Side-chain edits in a minibinder against the DNA/RNA-binding protein Alba

The target is the DNA/RNA-binding protein Alba, with this sequence: MVEESVDSTPARGEGRPGIPRDSIFIGNKPVMSYVTAVLMHFAAGMDELTVKARGNAISRAVDVVEVCRRRFFGGKITIEGITIGTEVLGEGGDARNVSTMEIKLKR

The starting design is a minibinder of 75 residues: SQIEKEKKELLKLLKESGIEEERQKIIVDFIPWLVEFVLSDPNLSEKEKEEKLKEFLENIRKFILFQRARIAANQ

Structure prediction before any mutation:
Amino acid sequence: MVEESVDSTPARGEGRPGIPRDSIFIGNKPVMSYVTAVLMHFAAGMDELTVKARGNAISRAVDVVEVCRRRFFGGKITIEGITIGTEVLGEGGDARNVSTMEIKLKR
Amino acid sequence: SQIEKEKKELLKLLKESGIEEERQKIIVDFIPWLVEFVLSDPNLSEKEKEEKLKEFLENIRKFILFQRARIAANQ
């Protein structure tokens, strides 16, 4: 019997619980909203997640990761790698450099 | 209390979900910490505490229900 595919819902990439993704972007929501998303991602059966941020959101991304690492899993979530970089936003004379960070978590 | 009733309801839903037991433990450990963290935050008003807790618990409920549906569809 062909297994019926579960169609994706708008929850992907929109912060809704449900369909696992391999990364989340940190925006301006409270830290605990992102902590919840990270924990639920691993509860869904995934073993890796990349936390991505740019500019002022980088500090919040570090806060999110540290809450998860220090408070949950008995230290079983580890930081597998950190990548920093620069992204150019805008065009022409309005272009600017924005720092970026990606934190790869592994269970 | 109302918060205790909501916590117990979520834990019951979790047990019935089909999520692997070791993955359930992530949520089991998180709920009481989340409640304590929000309720003890000195920078939140009582209204803000109630609103944040309601939002977080509802998001966890939606997650569990979605996982139950996905697991059932894969049976």
């Amino acid at each position: 019997m062909v297994e019926e595919s579960v169609d994706s819902t708008p929850a992907r990439g929109e912060g809704r619980p449900g369909i696992p993704r391999d990364s989340i972007f940190i925006g301006n929501k409270p830290v605990m909203s992102y902590v919840t998303a990270v924990l639920m991602h691993f509860a869904a059966g995934m073993d890796e997640l990349t936390v991505k941020a740019r500019g002022n959101a980088i500090s919040r991304a570090v806060d999110v990761v540290e809450v998860c690492r220090r408070r949950f899993f008995g230290g079983k979530i580890t930081i597998e790698g950190i990548t920093i970089g620069t992204e150019v936003l805008g065009e022409g004379g309005d272009a600017r450099n924005v720092s970026t960070m990606e934190i790869k978590l592994k269970r | 209390s109302q918060i205790e009733k909501e916590k117990k309801e979520l834990l019951k839903l979790l047990k019935e979900s089909g999520i692997e037991e070791e993955r359930q433990k992530i949520i089991v450990d998180f709920i009481p910490w989340l409640v304590e963290f929000v309720l003890s935050d000195p920078n939140l008003s009582e209204k803000e505490k109630e609103e944040k807790l309601k939002e977080f618990l509802e998001n966890i409920r939606k997650f569990i229900l979605f996982q139950r549906a996905r697991i059932a569809a894969n049976q």

All structures and outcomes described here are computed predictions, and none comes from an experiment.

The first trial takes the starting design as the current lead and puts leucine in place of Phe37, a residue of the binder's second helix that rests against the target's Met32. The variant ranks about the same and is not kept. The binder shifts, but leucine still reaches Met32, so this contact apparently does not need an aromatic ring.

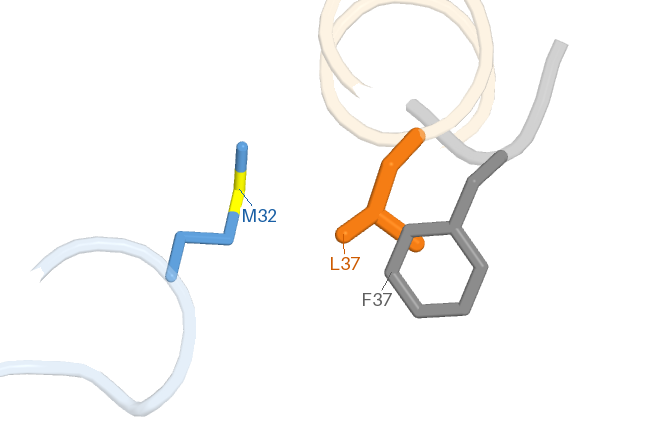
Leucine in place of Phe37 beside Met32, with the old side chain gray, the new one orange and the target blue. Each close-up shows one of several predicted models, with close polar atoms joined by dashes; the text goes by what most predictions agree on, which may be fewer bonds.

The second trial tests glutamate in place of Gln67, which lies in the binder's third helix and touches the target's Ala44. The design ranks worse. Glutamate only grazes Ala44, and the binder's Arg23 loses its hydrogen bonds to the backbone of the target's Phe42 and Met46. Ala44 ends a helix, where exposed carbonyl oxygens may suit a neutral amide better than a negative charge.

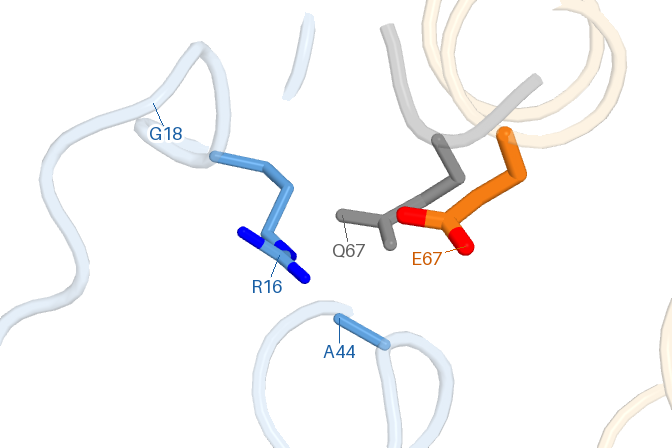
Glutamate in place of Gln67, with the target's Arg16, Gly18 and Ala44.

Leucine in place of Gln67, at the same contact with the target's Ala44, comes next. Predicted binding is severely impaired, and the model no longer places the binder with confidence. No contacts can be read, but a branched, nonpolar side chain may fit this helix end less well than glutamine.

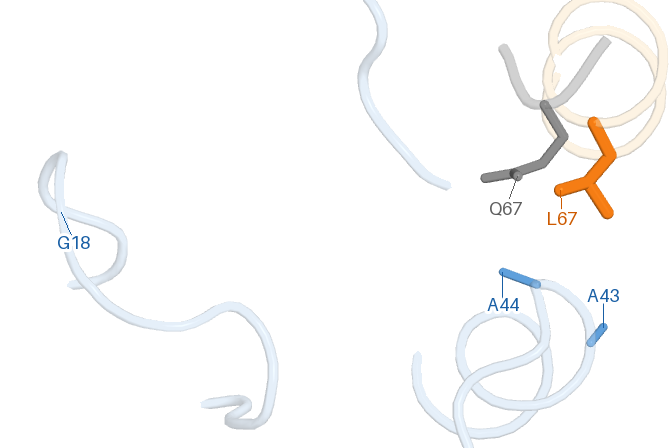
Leucine in place of Gln67, with the target's Gly18, Ala43 and Ala44.

The fourth trial puts isoleucine in place of Phe30, whose ring extends from the binder's second helix to the target's Met32, Val35, Thr36, Leu39 and Phe72. This variant ranks worse. Isoleucine reaches only Leu39 and Met40, and the binder shifts. Its Arg23 now bonds to the backbone of the target's Ala43 and Ala44, giving up the earlier hydrogen bonds and a salt bridge with the target's Asp47. The smaller side chain probably cannot span this broad hydrophobic patch.

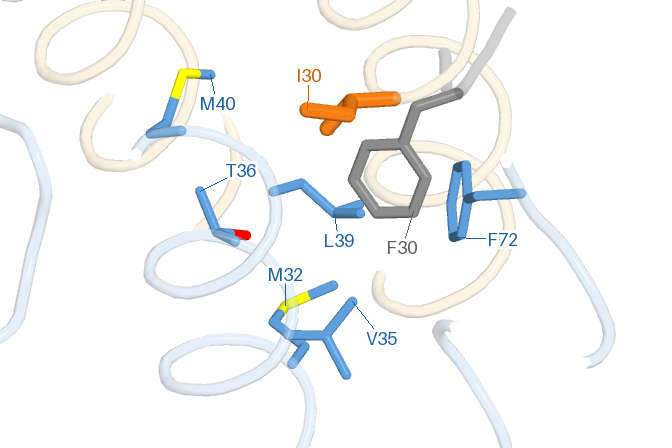
Isoleucine in place of Phe30, with the target's Met32, Val35, Thr36, Leu39, Met40 and Phe72.

Next is lysine in place of Phe66, a third-helix residue lying against the target's Gly18. The ranking is essentially unchanged, and the current lead stands. In a shifted pose, lysine forms a salt bridge with the target's Glu14. Such a pair may add little if it is exposed to water, which competes for both charges.

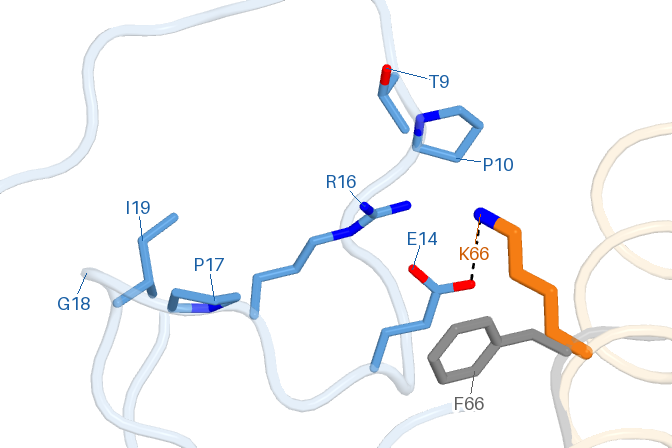
Lysine in place of Phe66, with target residues including Glu14, Arg16 and Gly18.

The sixth trial places tyrosine in place of Ile19, a binder loop residue that just brushes the target's Ala43. The edit is predicted to impair binding. Tyrosine settles against the target's Ala43 and Ala44, while the binder's Phe63 loses Ala43. The new ring may be competing for a surface that is already well covered.

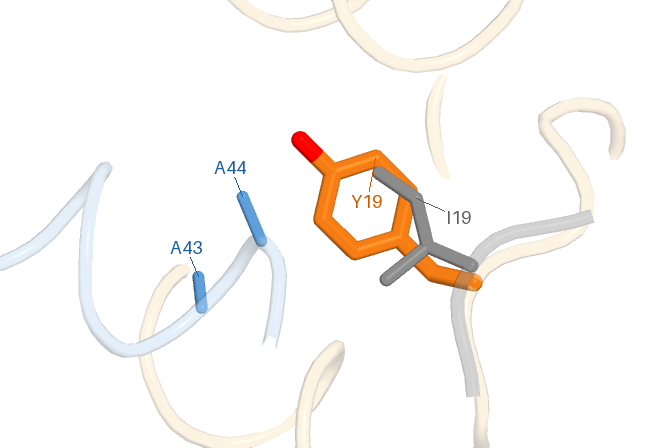
Tyrosine in place of Ile19, with the target's Ala43 and Ala44.

Two edits arrive together in the seventh trial: proline in place of Arg23 and alanine in place of Phe66. From the second helix, Arg23 hydrogen-bonds to the backbone of the target's Phe42 and Met46, touches Ala43 and Gly45, and pairs with Asp47, despite the nearby positive charge of the target's Arg107. Phe66 touches the target's Gly18. The pair ranks worse. Proline retains only Ala43, and alanine has no lasting contact. Losing arginine's polar network is a plausible cause, though the two edits are not separated.

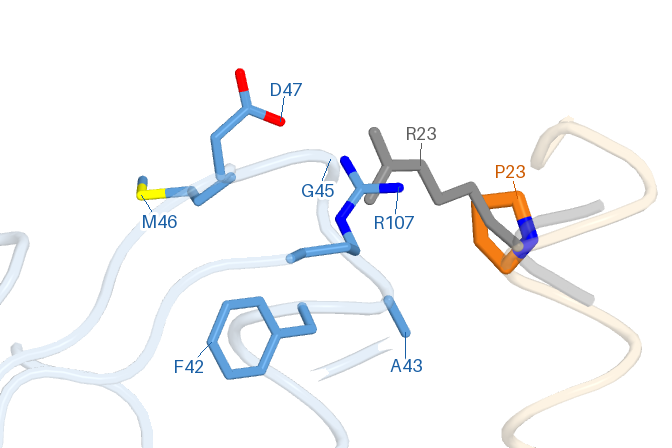
Proline in place of Arg23, with target residues including Phe42, Met46, Asp47 and Arg107.

The eighth trial combines valine in place of Ile60 with glutamine in place of Asn74, both in the third helix. Ile60 lightly touches the target's Thr36 and Met40, while Asn74 has no regular partner. Predicted binding hardly changes, and neither edit is kept. Neither new side chain holds on to the target, and small packing gains elsewhere bring no evident benefit.

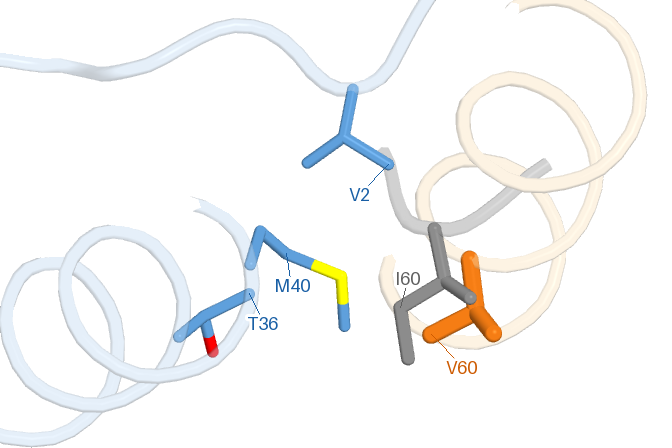
Valine in place of Ile60, with the target's Val2, Thr36 and Met40.

The ninth trial tries lysine in place of Arg23, the residue bonded to the target's backbone and to its Asp47. The result ranks worse. Lysine lies against the target's Ala43 and Gly45 but makes neither the hydrogen bonds nor the salt bridge. Positive charge alone seems insufficient: arginine's flat guanidinium group can donate to several separated oxygens at once, which lysine's single amino group does less readily.

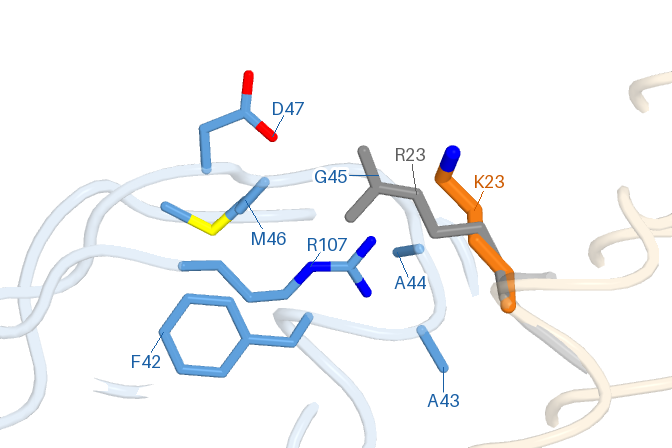
Lysine in place of Arg23, with target residues including Phe42, Ala43, Gly45, Met46 and Asp47.

Arginine in place of Asn74 follows, at a binder position with no stable target contact. The variant ranks level with the current lead and is set aside. Arginine finds no lasting partner either, which suggests that this position lies outside the working interface.

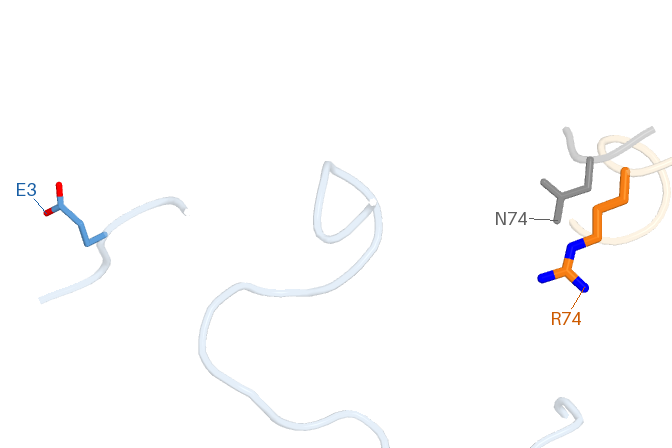
Arginine in place of Asn74, with the target's Glu3.

The eleventh trial puts threonine in place of Phe30, the ring that covers the target's patch around Val35, Leu39 and Phe72. Predicted binding weakens. Like isoleucine, threonine touches only the target's Leu39 and Met40, the pose moves, and the binder's Arg23 loses its original hydrogen bonds and salt bridge. Since a polar and a nonpolar replacement behave alike, the ring's size and shape probably matter.

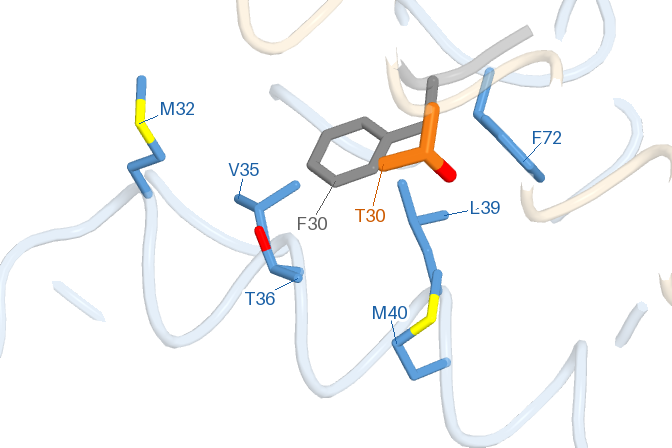
Threonine in place of Phe30, with the target's Met32, Val35, Thr36, Leu39, Met40 and Phe72.

Tyrosine in place of Phe66 adds a hydroxyl to the ring beside the target's Gly18. The ranking stays much the same, so the edit is dropped. Tyrosine makes no persistent contact, implying that the original one contributes little.

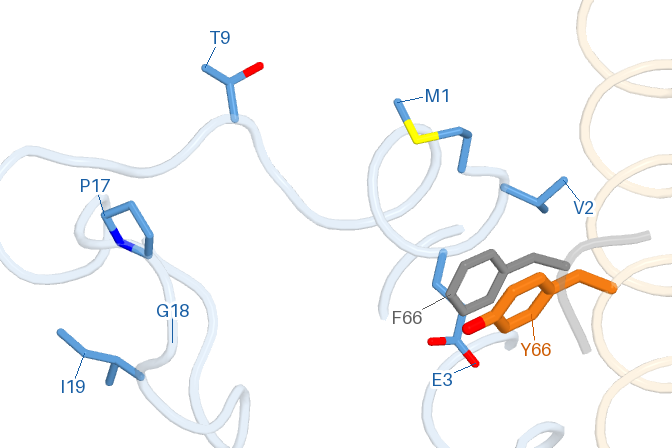
Tyrosine in place of Phe66, with target residues including Pro17, Gly18 and Ile19.

The thirteenth trial pairs methionine in place of Arg23 with aspartate in place of Ile26. Arg23 supplies the polar bonds around the target's Met46 and Asp47, and Ile26, one turn along the helix, nestles against the target's Leu39, Phe42, Ala43 and Phe73. The design ranks far worse, with no reliable placement on the target. Removing the hydrogen-bond donors or bringing a charge into a hydrophobic site could each be responsible, and this trial cannot divide the blame.

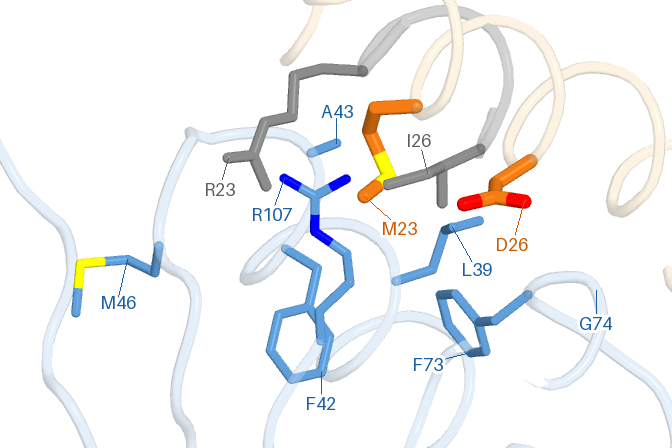
Methionine in place of Arg23 and aspartate in place of Ile26, with target residues including Leu39, Phe42, Met46 and Phe73.

The fourteenth trial brings proline in place of Ile26 and tryptophan in place of Leu34, both in the second helix. Ile26 sits against the target's Leu39, Phe42, Ala43 and Phe73, while Leu34 only skims its Met32. This design ranks better and becomes the current lead. The binder reseats, with proline against the target's Phe72 and Phe73 and tryptophan on Met32. The binder's Ile27 gains the target's Leu39 and its Ile60 gains Met40, while its Phe30 and Phe37 leave Met32 and its Trp33 leaves the target's Val67. Proline often pairs well with aromatic rings, and tryptophan offers methionine a broad face. Either could explain the gain, and neither is tested alone.

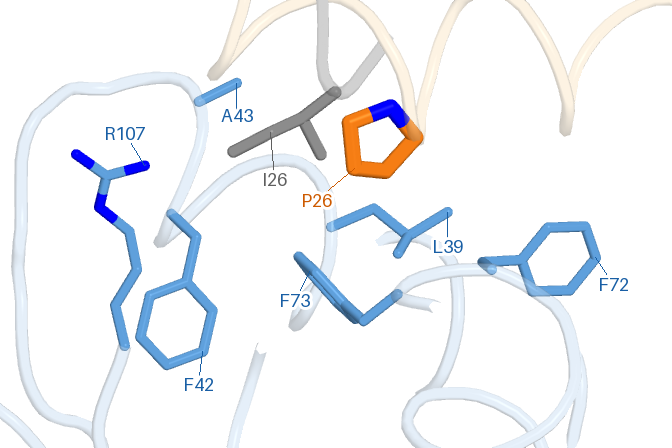
Proline in place of Ile26, with target residues including Leu39, Phe42, Phe72 and Phe73.

Lysine in place of Phe37 comes next, at a binder position that now has no steady hold on the target. The edit is predicted to improve binding and is carried forward. Lysine makes no lasting contact either, so the contacts do not explain the result. An exposed position may simply be better served by a polar, helix-friendly residue.

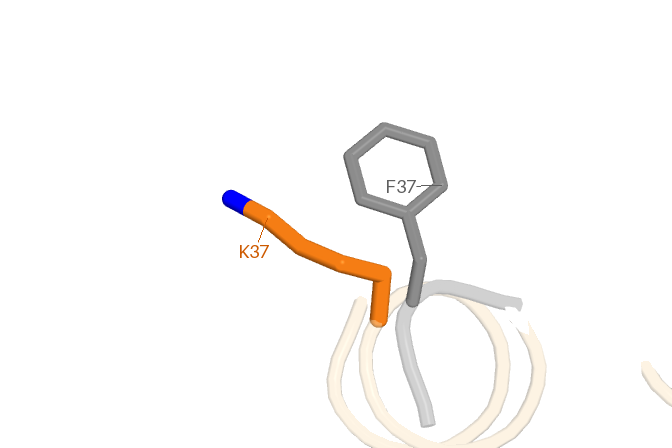
Lysine in place of Phe37, with no target residue near enough to draw.

The sixteenth trial tests phenylalanine in place of Leu53, a third-helix residue without a regular target partner. It makes no appreciable difference to the ranking and is not retained. The pose moves, but the ring stays clear of the target and so adds no packing against it.

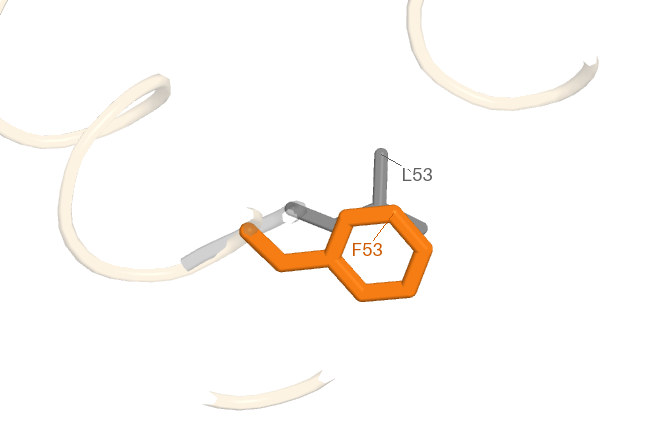
Phenylalanine in place of Leu53, with no target residue near enough to draw.

Methionine in place of Arg23 is now tried alone. In the current lead, this arginine hydrogen-bonds to the backbone of the target's Phe42, Gly45 and Met46, pairs with Asp47, and touches Ala43 and Arg107. The variant ranks far worse, and its position on the target becomes uncertain. Methionine is long and flexible but has neither charge nor side-chain donors, so the polar head of arginine is probably what this site requires.

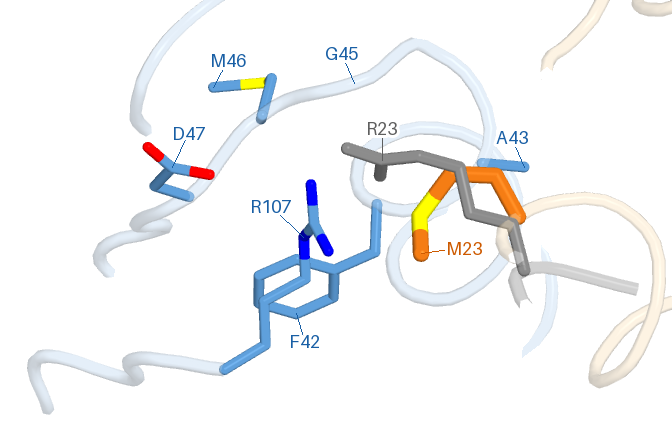
Methionine in place of Arg23, with the target's Phe42, Ala43, Gly45, Met46, Asp47 and Arg107.

The eighteenth trial puts methionine in place of Ile27, a second-helix residue in contact with the target's Leu39, Met40 and Ala43. The variant ranks better and takes over as the current lead. Methionine touches the same three residues, and the binder's Arg23 loses its contact with Ala43. No new partner accounts for the gain, but an unbranched, flexible chain may fit this surface more closely, and methionine generally favors helices more than isoleucine does.

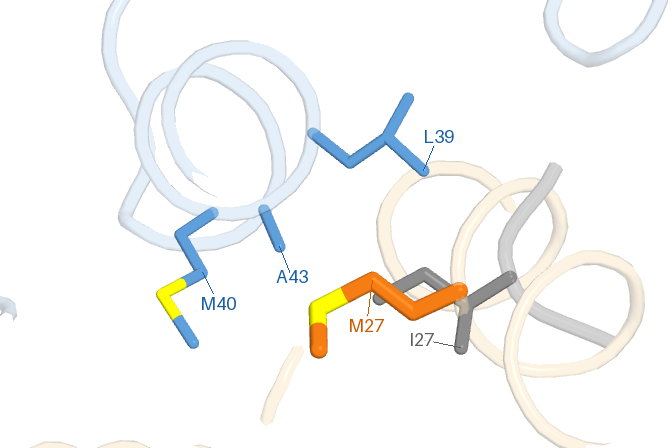
Methionine in place of Ile27, with the target's Leu39, Met40 and Ala43.

Histidine in place of Gln67 revisits the contact with the target's Ala44. The edit impairs predicted binding and is discarded. Histidine still touches Ala44, but the binder's Arg70 loses a hydrogen bond to that residue's backbone, and its Met27 loses the target's Ala43. With glutamate and leucine also ranking worse, the site appears to favor glutamine's combination of slender shape and neutral polarity.

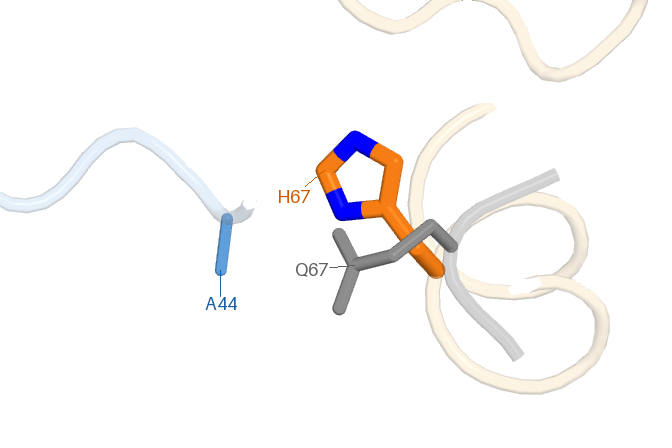
Histidine in place of Gln67, with the target's Ala44.

The best design overall is the one from the eighteenth trial. It carries proline in place of Ile26, methionine in place of Ile27, tryptophan in place of Leu34 and lysine in place of Phe37. It ranks far better than the start, and its interface is predicted with confidence.

Its sequence is: SQIEKEKKELLKLLKESGIEEERQKPMVDFIPWWVEKVLSDPNLSEKEKEEKLKEFLENIRKFILFQRARIAANQ

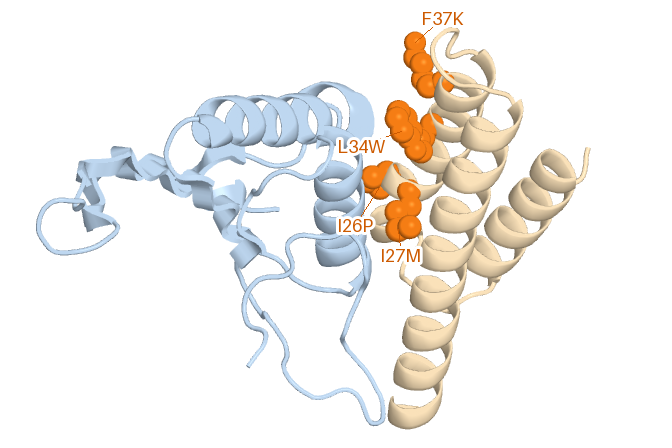
The whole final complex, with the target pale blue, the binder pale orange and the side chains that differ from the start as orange spheres.

Against Alba, the predictions favor a hydrophobic helical face with a polar anchor at one end. The anchor is arginine at binder position 23, bonded to the backbone of the target's Phe42, Gly45 and Met46 and paired with its Asp47. The face needs a large ring at binder position 30, where phenylalanine covers the target's Val35, Thr36, Leu39 and Phe72. Methionine is preferred to isoleucine at binder position 27, over the target's Leu39, Met40 and Ala43. The binder's Pro26, against the target's Phe72 and Phe73, and its Trp34, against Met32, are supported only as a pair.

Glutamine is the favored residue at binder position 67, beside the target's Ala44. The binder's Trp33 also meets the target's Met32, Arg71 and Phe72, its Phe63 covers Met40, Ala43 and Ala44, and its Arg70 bonds to the backbone of Ala44, though none of these three is tested by an edit. Once binder position 37 is out of contact, lysine is favored there over phenylalanine.

The predictions argue against replacing the binder's Arg23, even with lysine, against shrinking its Phe30, against glutamate, leucine or histidine at position 67, and against crowding the target's Ala43 and Ala44 with tyrosine from binder position 19. The edits tried at binder positions 53, 60, 66 and 74 offer no predicted gain, even when one forms a new salt bridge.